Client: The target is a DUF1905 domain-containing protein from Alphaproteobacteria: MPHAEITFSTRILRKQDDLPRYVVVKPAHVPGRNSAFPAEVTLNGIGPFERNIRPWGKGSDVFFFNLTAAQCAKAGLKTNDTCQVTITPKG

The starting antibody Fv is: VH: QVQLVQSGAEVKKPGASVKVSCKASGYTSAKHAMHWVRQAPGQGLEWMGRIVPGSGDTKYAPRLQDRVTMTRDTSTSTVYMELSSLRSEDTAVYYCARMIGEVNDKHYWGQGTTVTVSS VL: DVVMTQSPLSLPVTLGQPASISCKSSQSDEHDYGGIFPNWFQQRPGQSPRRLIYETSHRDSGVPDRFSGSGSGTDFTLKISRVEAEDVGVYYCMQMGQYPFTFGQGTRLEIK

Folding the sequences together gives this model.
Amino acid sequence: MPHAEITFSTRILRKQDDLPRYVVVKPAHVPGRNSAFPAEVTLNGIGPFERNIRPWGKGSDVFFFNLTAAQCAKAGLKTNDTCQVTITPKG
Amino acid sequence: QVQLVQSGAEVKKPGASVKVSCKASGYTSAKHAMHWVRQAPGQGLEWMGRIVPGSGDTKYAPRLQDRVTMTRDTSTSTVYMELSSLRSEDTAVYYCARMIGEVNDKHYWGQGTTVTVSS
Amino acid sequence: DVVMTQSPLSLPVTLGQPASISCKSSQSDEHDYGGIFPNWFQQRPGQSPRRLIYETSHRDSGVPDRFSGSGSGTDFTLKISRVEAEDVGVYYCMQMGQYPFTFGQGTRLEIK
């Protein structure tokens, strides 16, 4: 099957209130990926939002993507809330 | 509802230091970062850094990190920016600002503090 | 550091006509948090700056709907659909995606 939709539960994270929120994407959810890729994401079914899923750092198999304040508000989510994330790769 | 009130204008000589205060009134959380931004006469805005009042954590612009110190006094809801080894190019209006990326929260800016550095 | 480059730096506009200000970033996706997350500020003569737009396109509360923001990647735009006399001032873009936060040079809007 080409790039299947992936669903998992996680927390919405933020390092400081002047920086964007983000979601960590574990290696098990991005098998075979080693560079950034575009995707559509939903938060508790709200969306889709177009996001680039990026490696955490050089050589890392852990990925992440940012969320805007408006996206979190639309989904009714605050920092540290747990949500169900769905990622649908676009290519 | 939030007001940021800054200390008054300062005139300094090169090589001196200046310490500007920014007092918050109205309700705000000590977890919200307080930023400092300056503007030289006829020039644009320059971000200097920020402090988180509750923890005292700071992040400074690399160009200024050797000369700037930000501190706070949580009992008076006041943050401070101190700039040392002043030069004439430090002549500017210095603003404190609360900058939050929340949908219904606003940025708030102090009235500005003029610092003049001249011989 | 992300460099934000505005154009034009000076923008004379006839009352009632549209205005458009460009902001281009030197980077789009090089840090832990990704993205540029541009904000737009207005500074009226003699006043402190005021936020107009956050996260590229979202108007702050109380900002008239004649102001709009758009863009993606490295290219961002602030538009004023019909300039009014109260719009005179300097407009700055600012990236808030990563430290250090950085401003564009400013665009001075004047009525001609």

Consultant: All structures and binding outcomes here are computed predictions, not measurements.

Client: The first round changes L:Tyr33 to Val and L:Gly97 to Thr, numbering each chain sequentially, with H: for heavy, L: for light and no prefix for the target. What happens?

Consultant: L:Tyr33 rests against Lys15, Leu19 and Tyr22, its backbone hydrogen-bonding to Asn66, while L:Gly97 grazes Leu19 and Pro20. The pair outperforms the start in silico and becomes the template for further edits. L:Val33 keeps only the backbone bond, L:Thr97 meets Pro20, and L:Asp32 engages Arg54. Filling space beside Pro20 may help, but this round cannot separate the edits.

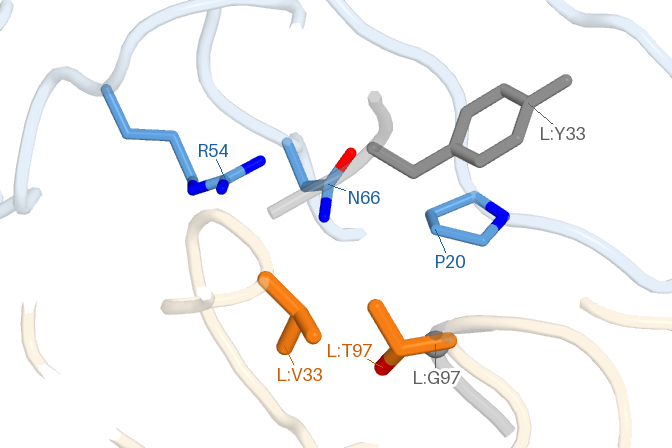
L:Tyr33 to Val and L:Gly97 to Thr near Pro20, Arg54 and Asn66, with old side chains gray, new ones orange and target residues blue. In every panel, a dashed line is a polar contact in that particular model; the text goes by what most predictions agree on, which may be fewer bonds.

Client: What about L:Tyr99 to Ile?

Consultant: The tyrosine hydrogen-bonds to Asp18 and lies against it and Leu19. The variant is predicted to bind worse. Isoleucine retains only Leu19, and light-chain backbone bonds to Arg54 and Asn66 disappear. Losing the hydroxyl that reaches Asp18 probably matters.

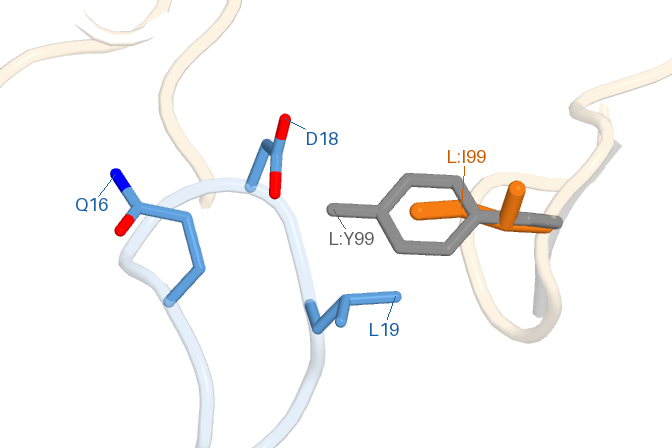
L:Tyr99 to Ile, with Gln16, Asp18 and Leu19.

Client: And L:Asp32 to Gln with L:His58 to Tyr?

Consultant: L:Asp32 hydrogen-bonds to Asn52 and, through its backbone, Arg54; L:His58 touches Ala70. This pair underperforms badly in silico. The binder shifts, with L:Tyr58 reaching Arg51 and Asn52, L:Gln32 only skimming the target, and heavy-chain contacts to Gln16, Asp17 and Asp18 lost. The larger ring may displace the binder, though either edit could contribute.

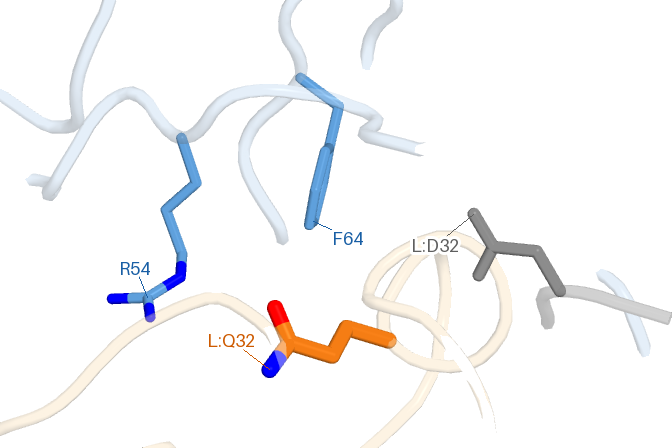
L:Asp32 to Gln, with Arg54 and Phe64.

Client: How do H:His32 to Phe and L:Phe37 to Lys fare?

Consultant: H:His32 brushes Asp17, and L:Phe37 sits against Arg51 and Thr68. Predicted binding is far worse. The complex is too uncertain to read contacts from, so repulsion between lysine and Arg51 is only a guess.

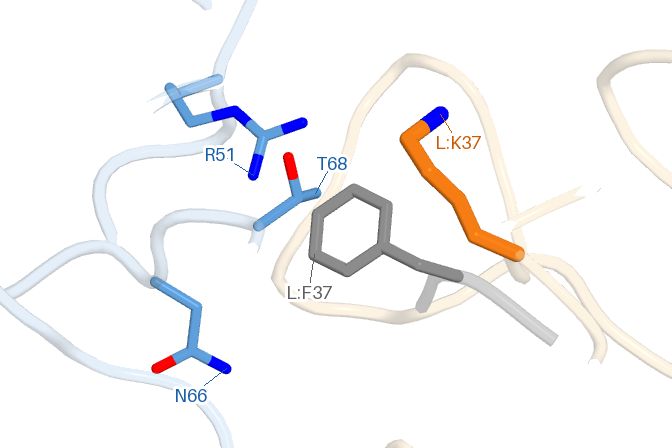
L:Phe37 to Lys, with Arg51, Asn66 and Thr68.

Client: What does H:Gly101 to Gln do?

Consultant: The glycine backbone hydrogen-bonds to Arg14 and the backbone of Asp17. Glutamine is predicted to bind better and joins the template. It keeps both bonds, adds one to the Asp18 backbone and nestles against Asp18 and Leu19, while L:Met96 also meets Asp18. It seems to fill vacant space with an amide suited to this loop's exposed backbone.

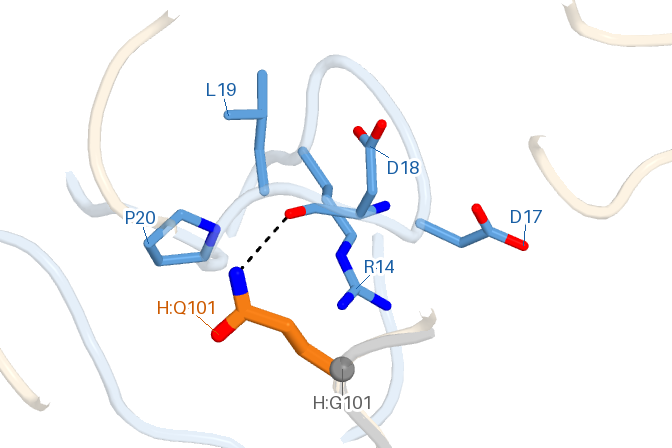
H:Gly101 to Gln, with Arg14, Asp17, Asp18, Leu19 and Pro20.

Client: Suppose the edit is L:Val33 to Tyr?

Consultant: Valine offers just a backbone bond to Asn66. The prediction is about level, so the template keeps valine. Tyrosine makes the same bond, and the L:Gly35 backbone also reaches Asn66. This side chain appears unimportant, hinting that L:Thr97 mattered more in the first round.

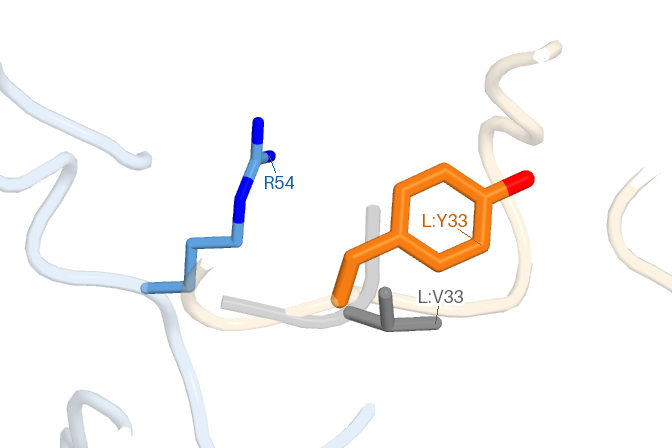
L:Val33 to Tyr, with Arg54.

Client: And L:Asp32 to Gln alone?

Consultant: In this template, aspartate hydrogen-bonds to Asn52 and Arg54 and forms a salt bridge with the latter. Predicted binding hardly changes, and the template stays. Glutamine lies against Gly57, while the L:Val33 backbone switches from Asn66 to Arg54, perhaps compensating. That casts suspicion on L:Tyr58 in the earlier pair, although the template differed.

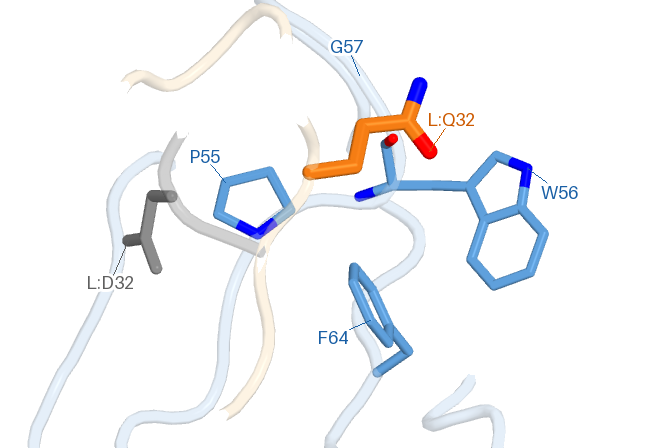
L:Asp32 to Gln, with Pro55, Trp56, Gly57 and Phe64.

Client: What about H:Lys31 to Asn with H:Glu102 to Gly?

Consultant: The H:Lys31 backbone bonds to Gln16, and H:Glu102 forms salt bridges with Arg14 and Arg21. Together the edits underperform in silico. H:Asn31 merely grazes Gln16 and Asp17, as H:Gly102 does Ala69. Removing the arginines' acidic partner is a likely cost, but the Gln16 bond goes too.

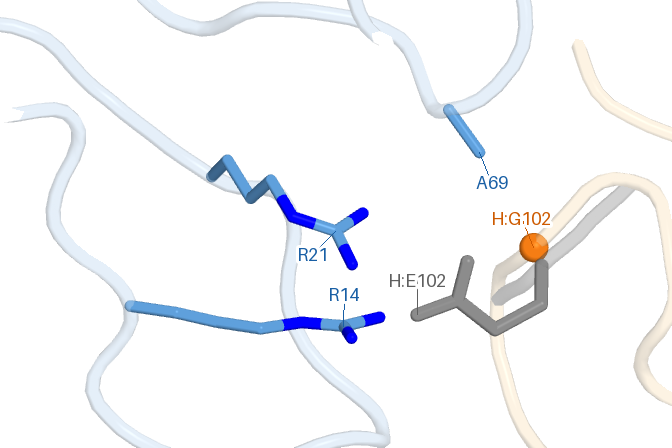
H:Glu102 to Gly, with Arg14, Arg21 and Ala69.

Client: How does L:Asp32 to Glu compare?

Consultant: Aspartate again starts out engaging Asn52 and Arg54. The result is roughly a tie in silico, leaving the template alone. Glutamate skims Pro55, Trp56, Gly57 and Phe64, and backbone bonds to Asp17 and Asn66 vanish elsewhere. The aspartate's contacts look dispensable.

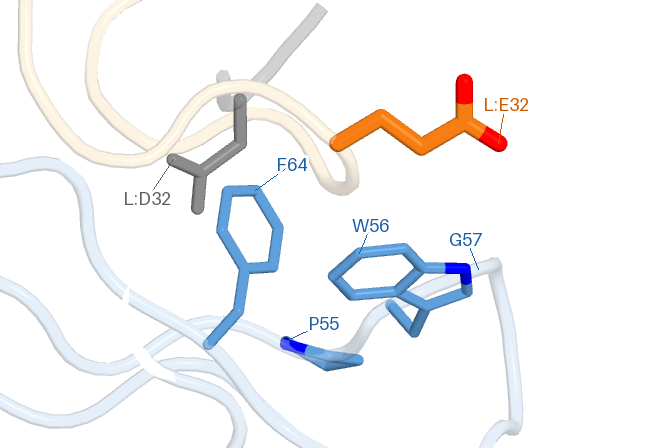
L:Asp32 to Glu, with Pro55, Trp56, Gly57 and Phe64.

Client: And L:Val33 to Ile with L:Thr97 to Val?

Consultant: L:Val33 has its backbone bond to Asn66; L:Thr97 now lightly contacts Leu19, Pro20 and Asn66. The pair is predicted to bind about as well and is not kept. L:Ile33 brushes Asn52, L:Val97 leans on Pro20 and L:Phe37 gains Asn66. These similarly shaped residues probably just trade minor contacts.

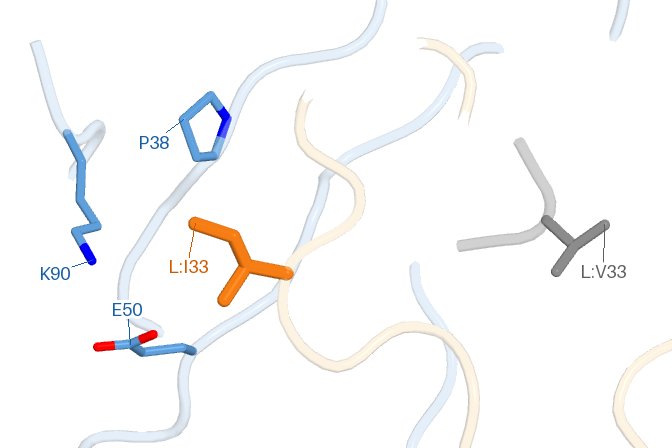
L:Val33 to Ile, with Pro38, Glu50 and Lys90.

Client: What comes of L:Tyr99 to Thr?

Consultant: The tyrosine still bonds to Asp18 and covers Leu19. Threonine underperforms in silico. It makes no lasting target contact, and H:Ala33 loses its backbone bond to Asp17. Taken with isoleucine, this suggests the position needs tyrosine's reach, since a short hydroxyl side chain does not substitute.

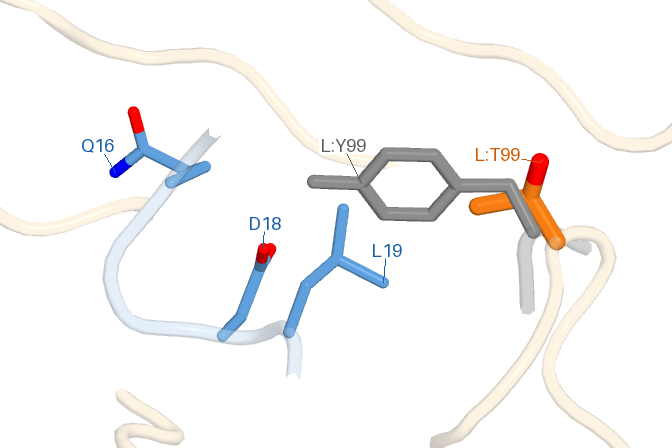
L:Tyr99 to Thr, with Gln16, Asp18 and Leu19.

Client: How about L:Asp32 to Ser with L:Phe37 to Arg?

Consultant: L:Asp32 holds Asn52 and Arg54, while L:Phe37 rests on Arg51 and Thr68. The variant is predicted to bind worse. Serine touches Asn52, and arginine keeps Thr68 but brings positive charge near Arg51. Repulsion would fit the earlier lysine result, though neither edit at L:Phe37 appears alone.

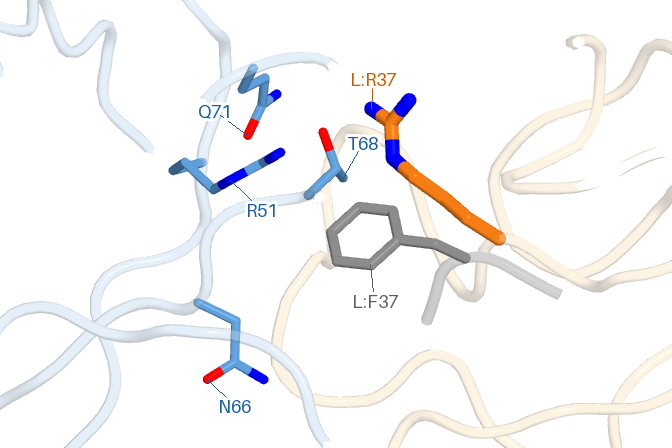
L:Phe37 to Arg, with Arg51, Asn66, Thr68 and Gln71.

Client: What happens with L:Gly35 to Asp?

Consultant: Glycine makes only glancing contact with Asn66. Aspartate outperforms it in silico and enters the template. It forms a salt bridge with Arg54, hydrogen-bonds to the side chain and backbone of Asn52, and lies against Arg51. Its backbone bonds to Asn66 as that of L:Val33 moves to Arg54. A short acid plausibly complements this basic, polar patch.

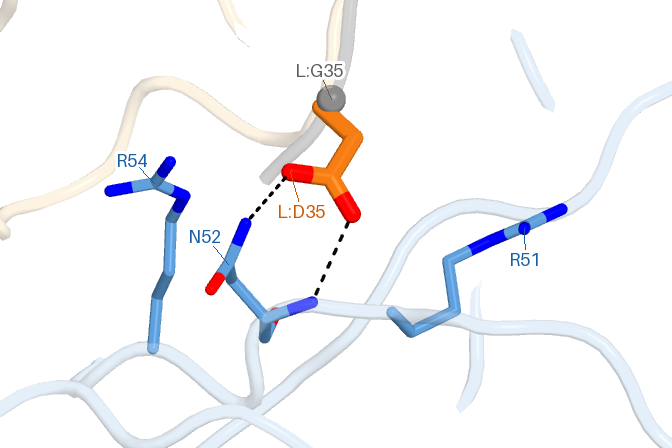
L:Gly35 to Asp, with Arg51, Asn52 and Arg54.

Client: And H:Met99 to Phe with L:Glu30 to Gln?

Consultant: H:Met99 grazes Asp18, and L:Glu30 has no consistent target partner. Predicted binding is essentially unchanged, so the template stands. The replacements are equally uninvolved, which probably explains it.

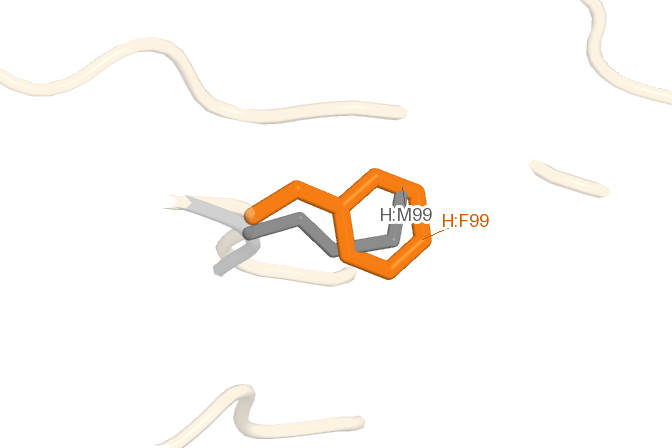
H:Met99 to Phe, with no target residue close enough to draw.

Client: What about L:Thr97 to Arg?

Consultant: Threonine sits at the fringe of Leu19, Pro20 and Asn66. Arginine performs comparably in silico and is not carried forward. It approaches the like-charged Arg54, and backbone bonds to Arg54 and Asn66 are lost. A salt bridge from L:Asp32 to Arg54 and new contacts with Ser35 and Asn52 may offset that.

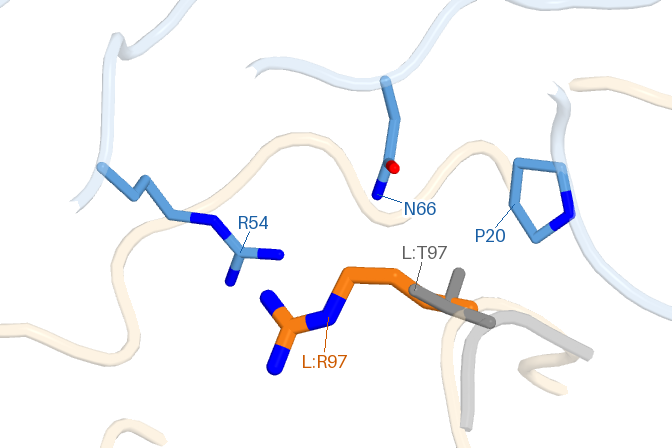
L:Thr97 to Arg, with Pro20, Arg54 and Asn66.

Client: Which design ranks highest overall?

Consultant: The template carrying L:Tyr33 to Val, L:Gly97 to Thr, H:Gly101 to Gln and L:Gly35 to Asp. It is predicted to bind far better than the start, with a confidently modelled interface: VH: QVQLVQSGAEVKKPGASVKVSCKASGYTSAKHAMHWVRQAPGQGLEWMGRIVPGSGDTKYAPRLQDRVTMTRDTSTSTVYMELSSLRSEDTAVYYCARMIQEVNDKHYWGQGTTVTVSS VL: DVVMTQSPLSLPVTLGQPASISCKSSQSDEHDVGDIFPNWFQQRPGQSPRRLIYETSHRDSGVPDRFSGSGSGTDFTLKISRVEAEDVGVYYCMQMTQYPFTFGQGTRLEIK

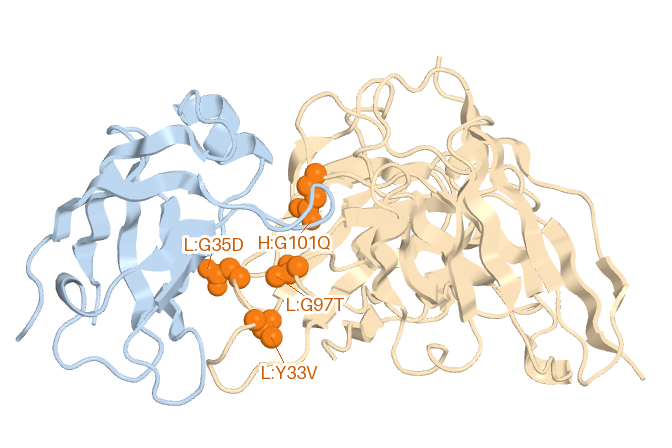
The final complex, with the target pale blue, the binder pale orange and side chains that differ from the start as orange spheres.

Client: So what does this target want from a binder?

Consultant: The predictions favor surrounding the Asp18 loop with polar partners: an amide at H:Gln101 and a long, hydroxyl-bearing aromatic at L:Tyr99. H:His35 and H:Arg50 also engage Asp18, though no round varies them. Acids facing the target's arginines are favored too, clearly at L:Asp35 and probably at H:Glu102. Paired edits tentatively support keeping the uncharged ring of L:Phe37 against Arg51 and the compact L:His58 beside Ala70.

L:Asp32, L:Val33 and L:Thr97 tolerate several replacements, so even a well-connected residue need not be essential. The predictions argue against shortening L:Tyr99 and, less certainly, against positive charge beside Arg51, extra bulk at L:His58 or removing the acid at H:Glu102.